The target is the ATP-dependent dethiobiotin synthetase BioD from Planctomycetota: MEVYFVTGTGTDVGKTYCASRYVEMRRRTGLRVGVYKPVASGCIPGDDGDWVAEDAVELWRAAGCPLTLEAVCPQKFAASLAPPQAALAEGREVDEMELLRGVDAWTGPSSNSAAENDARFDVLVVEGAGGLFSPLSASQLNVDFARTLRERLPPLKVVLIAPNRLGVIHDCIAAVRAAQAAGVGIDLIVLNRIASVAESKDHSISTNAQQIEHWTGCPVVEQWS

The starting design is a 63-residue minibinder: MEISEEDRKLIEKYKEFAEKLDASQAKEVTKAFKELFMYLVFKGAFDAGQEAWKEYLEWRKRN

Here is the predicted structure of the unmutated complex.
């Protein structure tokens, strides 16, 4: 099974968009694709009074609605804050054991198969919350969770989503060097096109990928799919 | 996962292509290796893609 941890240089960089396009593309090749969003904040009210994580819905639909939406994103909070802060605003906390345990729904064998080694999914895409060094829980940054996942599910690949705009070179160099120091290498950088920036006079857009490759040695692509 | 013999032969073909070129053609070499990397990643051969990228970086050191 292929496992991807999708992270970003920060919030609102296009993680869900890039991940959903990749998930949809892989599913269209006939693969069974799982998706997991360990925790979400900034959730909106649903029809039944439950919170709805828009990122989780987008990932889930791109994957062809596998399992349940609850299995995609078990922990949801309303406030547009990092998850531990959003949880505190509701008098709750992020359940750290459930972050990892929620992965088991996607990594187990198929219950409908006679073959004991028939995996339920061919690909699992795990999306973080915020950037790679954003808090995920009271005791873990996203990078700490990624390291734990890599130990549990080798080989895990880490995909960094970054917005293609002036200033992105610094953000990517910093993220790559900090990730290396944390023992979690970045395997791919995706420079996400920002529509409002693309219509501006930002002259860096055409050279950012080459510069990031030069300073980091990481492969840089403008489309993951 | 181990790199398949088919993927290893494909990487070698791109290495041979790049060895016929020099620094004045760096854009063409970069484009070719990015396309190879994305092809390998697309079909789930990410370890082969990482190997291809390492070969590209070695070429860049020499050119």
């Amino acid at each position: 099974m292929e496992v991807y941890f999708v992270t970003g240089t920060g919030t609102d960089v296009g993680k869900t968009y890039c991940a959903s396009r990749y998930v949809e593309m892989r599913r269209r090749t006939g693969l069974r694709v799982g998706v997991y969003k360990p925790v979400a904040s900034g959730c909106i009210p649903g029809d039944d009074g439950d919170w709805v994580a828009e990122d989780a819905v987008e990932l889930w639909r791109a994957a062809g609605c596998p399992l349940t939406l609850e299995a995609v994103c078990p922990q949801k909070f309303a406030a547009s804050l990092a998850p531990p802060q959003a949880a505190l605003a509701e008098g709750r906390e992020v359940d750290e054991m459930e972050l990892l345990r929620g992965v088991d729904a996607w990594t187990g064998p198929s219950s409908n198969s006679a073959a004991e080694n028939d995996a339920r999914f061919d690909v699992l895409v795990v999306e973080g919350a915020g950037g790679l060094f954003s808090p995920l829980s009271a005791s873990q940054l996203n990078v700490d969770f990624a390291r734990t996942l890599r130990e549990r599910l080798p080989p895990l690949k880490v995909v960094l989503i970054a917005p293609n705009r002036l200033g992105v070179i610094h953000d990517c160099i910093a993220a790559v060097r900090a990730a290396q120091a944390a023992g979690v290498g970045i395997d791919l950088i995706v420079l996400n096109r920002i529509a409002s920036v693309a219509e501006s006079k930002d002259h860096s857009i055409s050279t950012n990928a080459q510069q990031i490759e030069h300073w980091t040695g990481c492969p840089v692509v403008e489309q993951w799919s | 996962m181990e790199i398949s013999e088919e993927d290893r032969k494909l990487i070698e073909k791109y290495k041979e292509f790049a060895e016929k070129l020099d620094a004045s053609q760096a854009k063409e070499v970069t484009k070719a290796f990015k396309e190879l990397f994305m092809y390998l990643v697309f079909k789930g051969a990410f370890d082969a893609g990482q190997e291809a990228w390492k070969e590209y970086l070695e070429w860049r050191k020499r050119n």

The binder lays its second and third helices across a site that mixes nonpolar target residues, including Leu188, Pro219, Val221 and Trp224, with charged ones, including Lys157, Asp187 and Glu213. All structures here are predictions, and every outcome is computed from their interfaces, not measured. Each round mutates the best design so far, called the reference.

## Round 1: Positions 50 and 57

In the binder's third helix, Gln50 hydrogen-bonds to target Lys157 and Asp187, while Leu57 rests against target Gly217. What do Gln50→Asn and Leu57→Gln do together?

The pair is expected to reduce affinity sharply and is dropped. No reliable binding arrangement emerges. Asparagine may fall short of its partners, and glutamine may pack less well than leucine, but their effects cannot be separated.

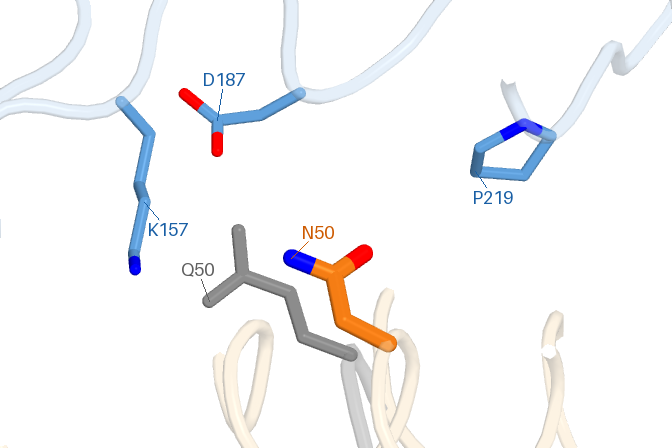
Gln50→Asn near target Lys157, Asp187 and Pro219, with the old side chain gray, the new one orange and target residues blue. Dashes in these pictures mark polar contacts in a single prediction; the text goes by what most predictions agree on, which may be fewer bonds.

## Round 2: Position 34

Lys34, in the binder's second helix, forms a salt bridge with target Glu213 and a hydrogen bond to the backbone of target Val220. How does Lys34→Trp fare?

Expected affinity falls steeply, so lysine stays. The binder's placement becomes uncertain, probably because a bulky, neutral ring cannot reproduce the interactions of a flexible, charged amine.

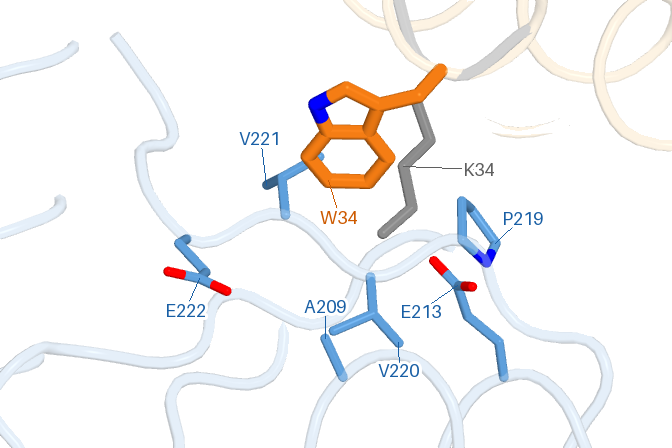
Lys34→Trp overlaid on the reference pose, near target Glu213 and Val220.

## Round 3: Positions 38 and 44

Binder Met38 nestles against target Val221 and Trp224, and Gly44, in the loop after the second helix, grazes target Glu2 and Arg26. What follows from Met38→Gln with Gly44→Ala?

These mutations are expected to reduce affinity greatly, and neither is kept. The complex cannot be modelled with confidence. A polar amide may suit the nonpolar patch poorly, or the loop may need glycine's flexibility.

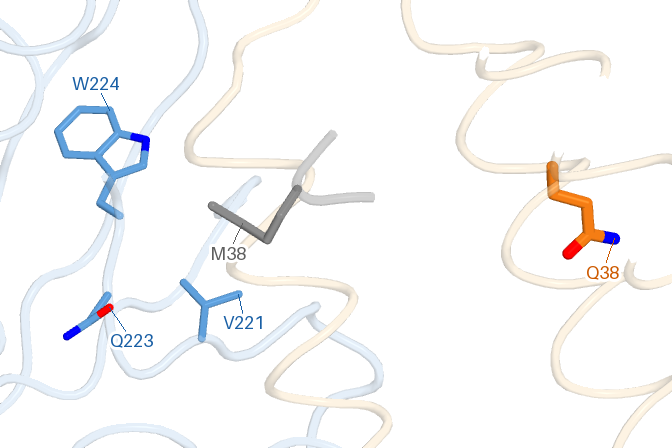
Met38→Gln overlaid on the reference pose, beside target Val221, Gln223 and Trp224.

## Round 4: Positions 44 and 50

What if Gly44→Asp puts a charge near target Glu2 and Arg26, while Gln50→Asn shortens the side chain bonded to target Lys157 and Asp187?

A large loss of affinity is predicted, and the reference stands. With no dependable pose, repulsion from Glu2, loop strain and lost hydrogen bonds all remain possible causes.

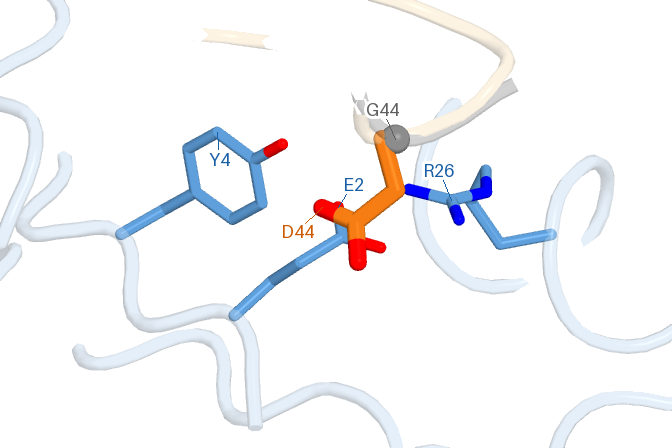
Gly44→Asp overlaid on the reference pose, near target Glu2, Tyr4 and Arg26.

## Round 5: Position 42

Binder Phe42 lies against target Met25 and Ser225 and makes a backbone hydrogen bond with target Arg26. What is the effect of Phe42→Asn?

It is expected to enhance affinity, and the variant becomes the reference. Asn42 retains only the contact with Met25, so the contacts do not explain the gain. A small polar residue may simply sit more comfortably near this end of the second helix.

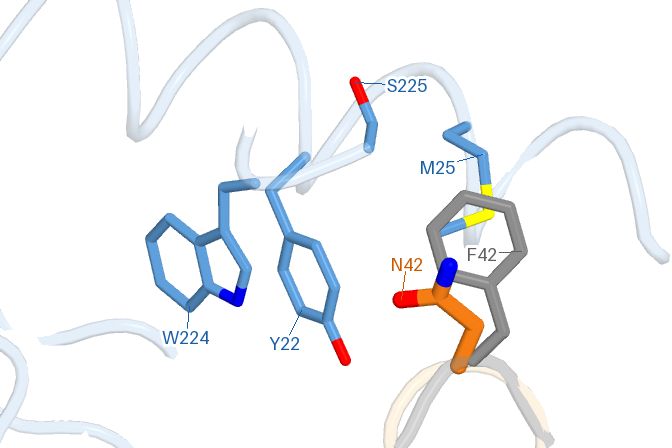
Phe42→Asn among target Tyr22, Met25, Trp224 and Ser225.

## Round 6: Positions 38 and 43

Binder Met38 covers target Val221 and Trp224, whereas binder Lys43 only brushes target Arg26. How do Met38→Glu and Lys43→Arg compare?

Together they are expected to reduce affinity severely and are discarded. The binder has no well-defined position. The cost of burying glutamate's charge against nonpolar residues is a plausible cause, though this round does not isolate it.

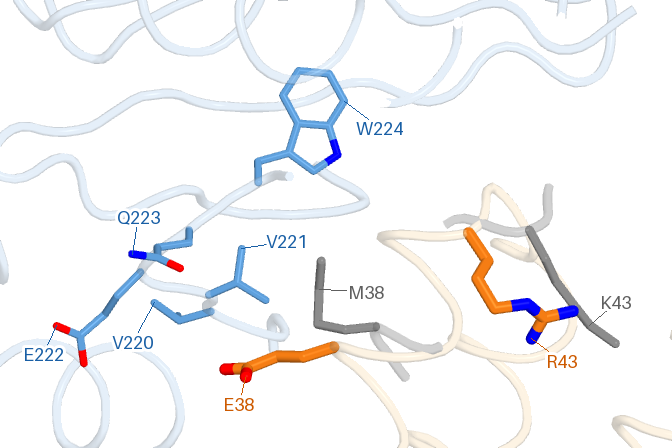
Met38→Glu and Lys43→Arg, with target residues Val220 through Trp224.

## Round 7: Position 41

Val41, in the binder's second helix, lightly touches target Tyr4, Tyr22 and Arg26. What happens with Val41→Arg?

Predicted affinity drops far below that of the reference, which is retained. No trustworthy contacts can be read, but a long, charged side chain may be too much for the space available.

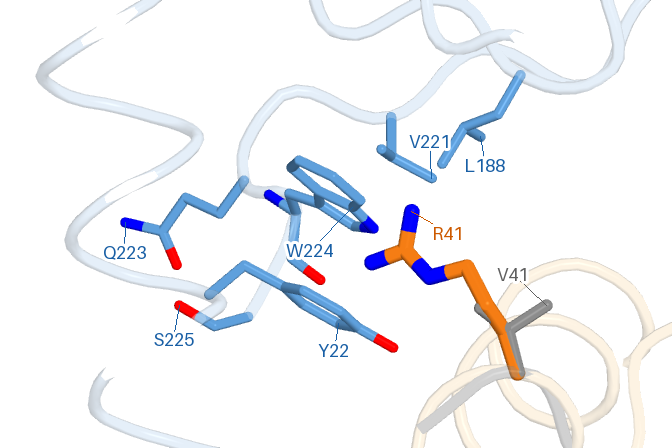
Val41→Arg overlaid on the reference pose, near target Tyr22, Leu188, Val221 and Trp224.

## Round 8: Position 44

Binder Gly44 makes only glancing contact with target Glu2 and Arg26. What does Gly44→Met do on its own?

The mutation is expected to reduce affinity, so glycine remains. The pose is again uncertain. Glycine permits backbone angles that other residues resist, which could explain why the alanine, aspartate and methionine variants all lose ground.

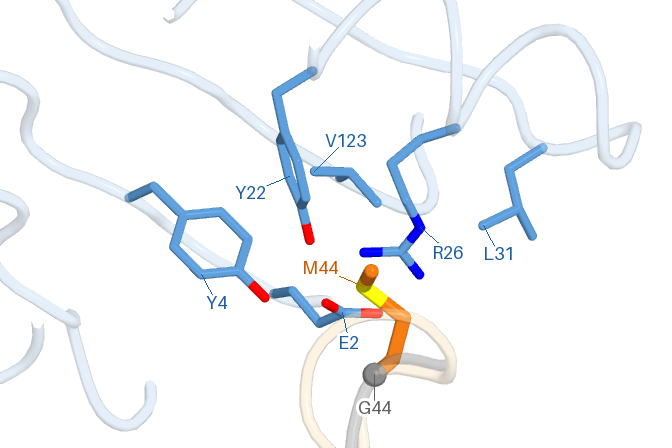
Gly44→Met overlaid on the reference pose, near target Glu2, Tyr4, Tyr22 and Arg26.

## Round 9: Position 43

Binder Lys43 just reaches target Arg26. How does Lys43→Arg behave alone?

Expected affinity is essentially unchanged, and lysine is kept. Arginine preserves both the charge and the faint contact, which points to Met38→Glu as the likely source of the loss in round 6.

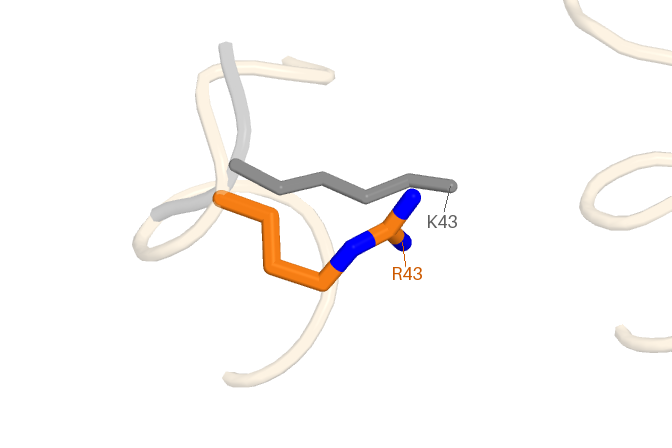
Lys43→Arg, with no target residue close enough to be drawn.

## Round 10: Positions 41 and 50

Binder Val41 skims target Tyr4, Tyr22 and Arg26, and binder Gln50 bonds to target Lys157 and Asp187. Where do Val41→Ala and Gln50→Lys lead?

The combination is expected to reduce affinity strongly and is set aside. It yields no convincing complex. Lys50 might be repelled by Lys157, though the pair leaves each mutation's share open.

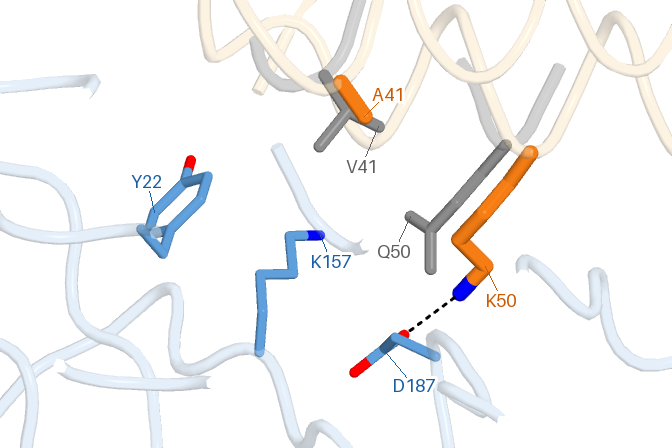
Gln50→Lys and Val41→Ala, with target Tyr22, Lys157 and Asp187.

## Round 11: Position 46

Phe46, in the binder's third helix, presses against target Tyr4, Lys157 and Asp187. What comes of adding a hydroxyl through Phe46→Tyr?

A steep fall in affinity is expected, and phenylalanine stays. The binder can no longer be placed reliably. The hydroxyl may crowd a snug site or be buried without a hydrogen-bond partner.

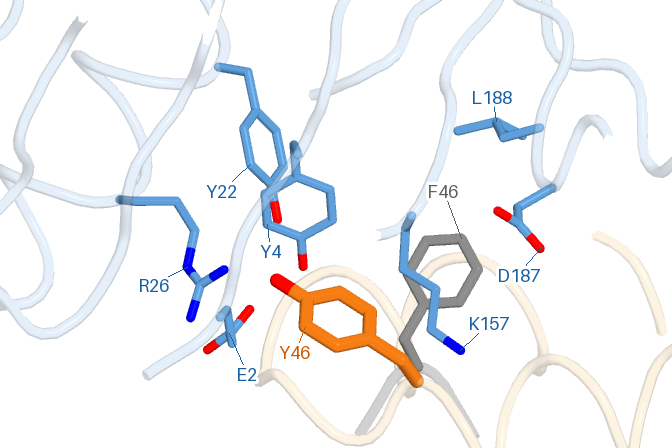
Phe46→Tyr overlaid on the reference pose, among target Tyr4, Lys157, Asp187 and Leu188.

## Round 12: Positions 27 and 30

Early in the binder's second helix, Lys27 has no consistent target contact, and Thr30 barely reaches target Glu213. What do Lys27→Glu and Thr30→Arg bring?

They are expected to enhance affinity greatly, and both enter the reference. Arg30 lies against target Gln210 and forms a salt bridge with Glu213, while Glu27 grazes Gln210. The added charge pair is an attractive explanation, but neither mutation is tested alone.

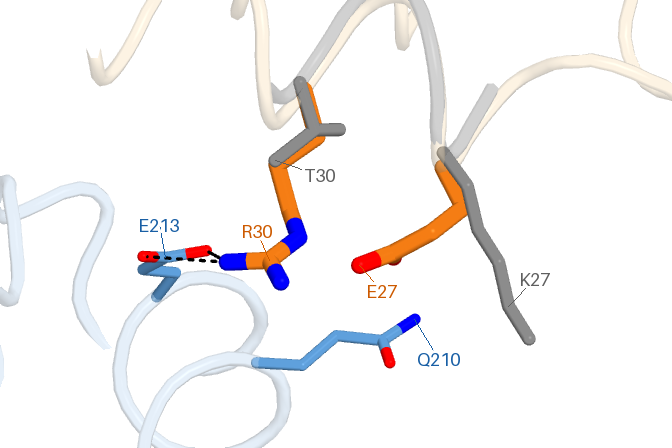
Thr30→Arg and Lys27→Glu beside target Gln210 and Glu213.

## Round 13: Position 34

Binder Lys34 still pairs with target Glu213 and bonds to the target's Val220 backbone. What does Lys34→His change?

It is expected to reduce affinity sharply and is not adopted. His34 hydrogen-bonds to both partners and touches target Val221, but the salt bridge is gone. Taken with the tryptophan result, this suggests that positive charge matters here.

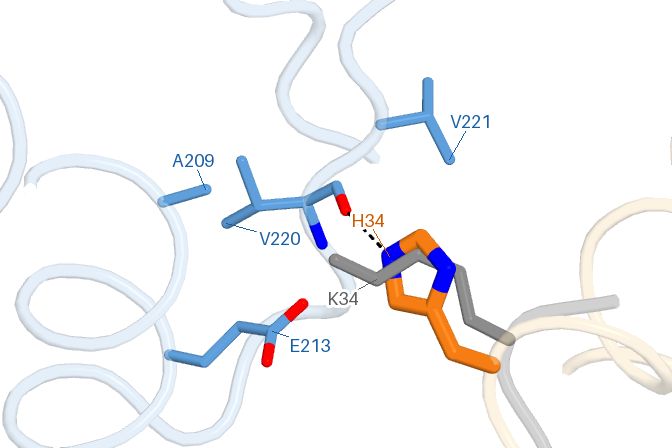
Lys34→His with target Ala209, Glu213, Val220 and Val221.

## Round 14: Position 53

Trp53, in the binder's third helix, spreads over target Glu213, Cys218 and Pro219 and hydrogen-bonds to the target's Gly217 backbone. How does Trp53→Arg turn out?

Predicted affinity plunges, leaving the reference as it is. No stable placement is found. Arginine can donate hydrogen bonds, but it probably cannot replace the broad packing surface of the indole ring.

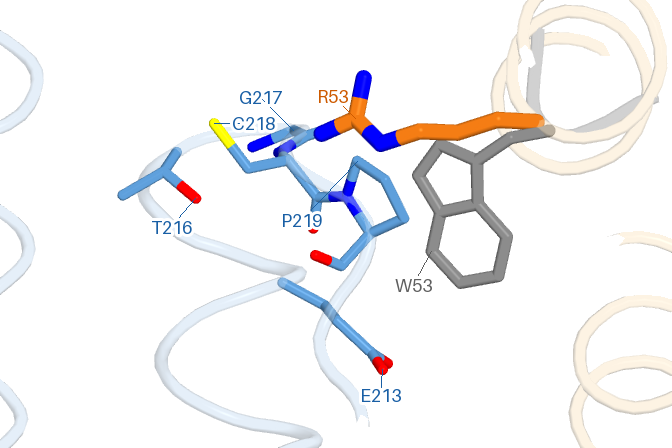
Trp53→Arg overlaid on the reference pose, near target Glu213, Gly217, Cys218 and Pro219.

## Round 15: Position 41

In the current reference, binder Val41 brushes only target Tyr22. What does Val41→Ala do by itself?

This mutation is expected to enhance affinity and is carried forward. Ala41 lightly touches target Tyr4, Tyr22 and Arg26. A smaller side chain may let the helix settle more easily, consistent with arginine's poor showing. Gln50→Lys now looks the likelier problem in round 10, although the reference has changed since.

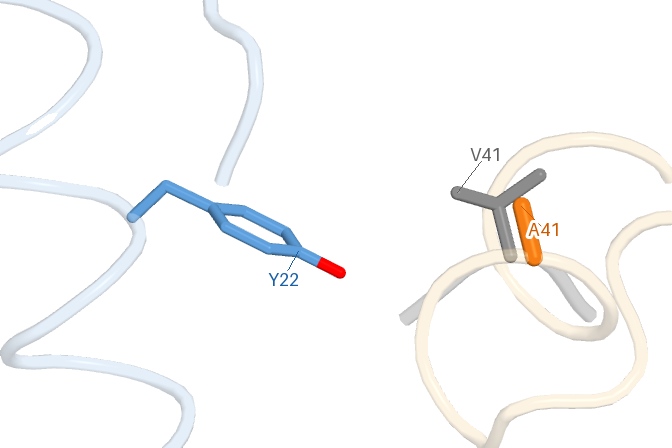
Val41→Ala beside target Tyr22.

## Round 16: Positions 38 and 50

Binder Met38 contacts target Val221 and Trp224, and binder Gln50 bonds to target Lys157 and Asp187. What results from the conservative pair Met38→Leu and Gln50→Asn?

Affinity is expected to fall, so neither is kept. Leu38 holds on to Val221 but loses Trp224, and Asn50 only grazes the two former hydrogen-bond partners. Shorter reach at either position could be responsible.

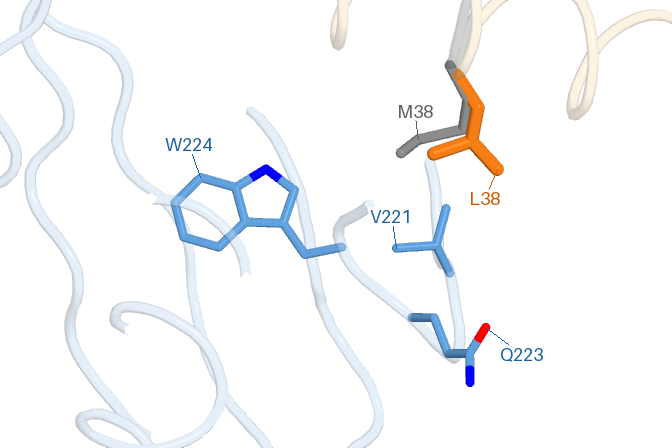
Met38→Leu with target Val221, Gln223 and Trp224.

## Round 17: Position 43

Binder Lys43 remains in faint contact with target Arg26. How does Lys43→Arg fare in the updated reference?

It is expected to leave affinity about where it was, and the reference is unchanged. Arg43 makes the same marginal contact, suggesting that either basic residue serves at this edge of the interface.

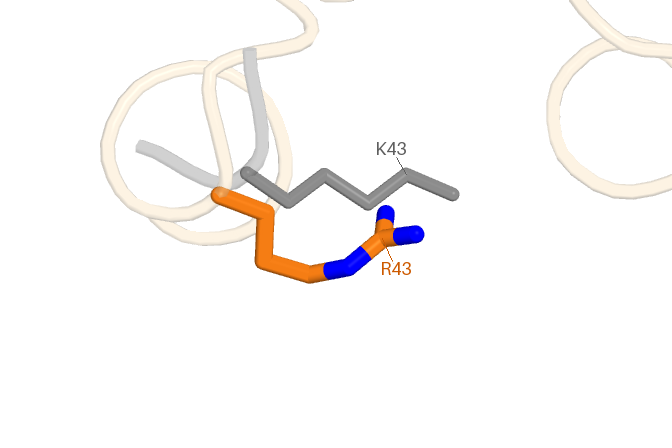
Lys43→Arg, with no target residue near enough to appear.

## Round 18: Positions 30 and 43

Binder Arg30 rests on target Gln210 and pairs with target Glu213, while binder Lys43 skims target Arg26. What happens with Arg30→Glu and Lys43→Tyr?

The pair is expected to reduce affinity heavily and is dropped. The binding geometry becomes uncertain. Glutamate would plausibly turn attraction to Glu213 into repulsion, though tyrosine may also contribute.

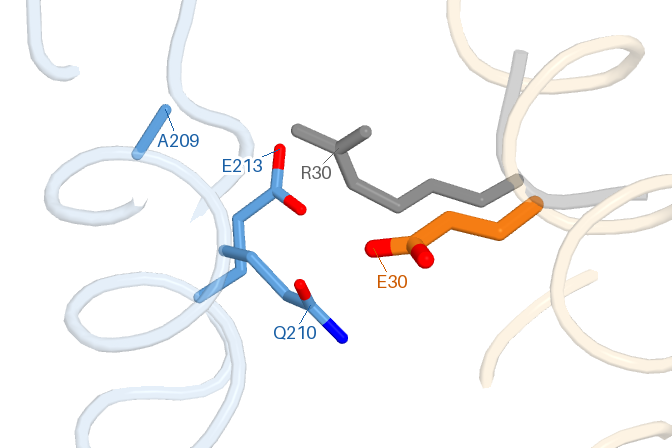
Arg30→Glu near target Ala209, Gln210 and Glu213.

## What this target wants

The best design is the reference from round 15: MEISEEDRKLIEKYKEFAEKLDASQAEEVRKAFKELFMYLANKGAFDAGQEAWKEYLEWRKRN

It carries Lys27→Glu, Thr30→Arg, Val41→Ala and Phe42→Asn. Together these are expected to enhance affinity greatly over the start, and the interface is modelled with confidence.

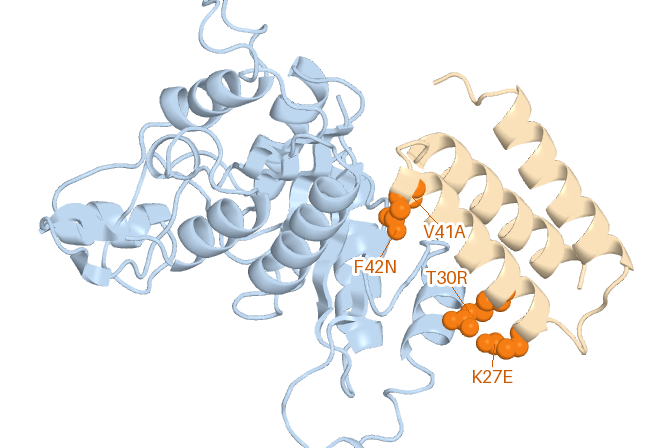
The whole final complex, with the target pale blue, the binder pale orange and side chains that differ from the start as orange spheres.

On the binder's second helix, the predictions favor long, positive side chains, Arg30 and Lys34, facing target Glu213, with binder Glu27 nearby. Nonpolar packing comes from Phe37, never varied here, on target Leu188 and Pro219, and from Met38 on target Val221 and Trp224. Toward the binder's loop, smaller residues are preferred: Ala41, Asn42 and Gly44. Position 43 accepts lysine or arginine.

On the third helix, the predictions favor Phe46 against target Tyr4 and Leu188, Trp53 over target Cys218 and Pro219, and Gln50, whose neutral amide reaches target Lys157 and Asp187. The design also retains Asp47's salt bridge to target Lys157 and Leu57's contact with target Gly217, though neither is tested alone.

The predictions argue against losing the charge at binder position 34, enlarging 41 or 44, adding a hydroxyl at 46, or trading the ring at 53 for arginine. On the less direct evidence of paired mutations, they also disfavor an acid at 30, a polar or shorter side chain at 38, and a shorter or positively charged one at 50.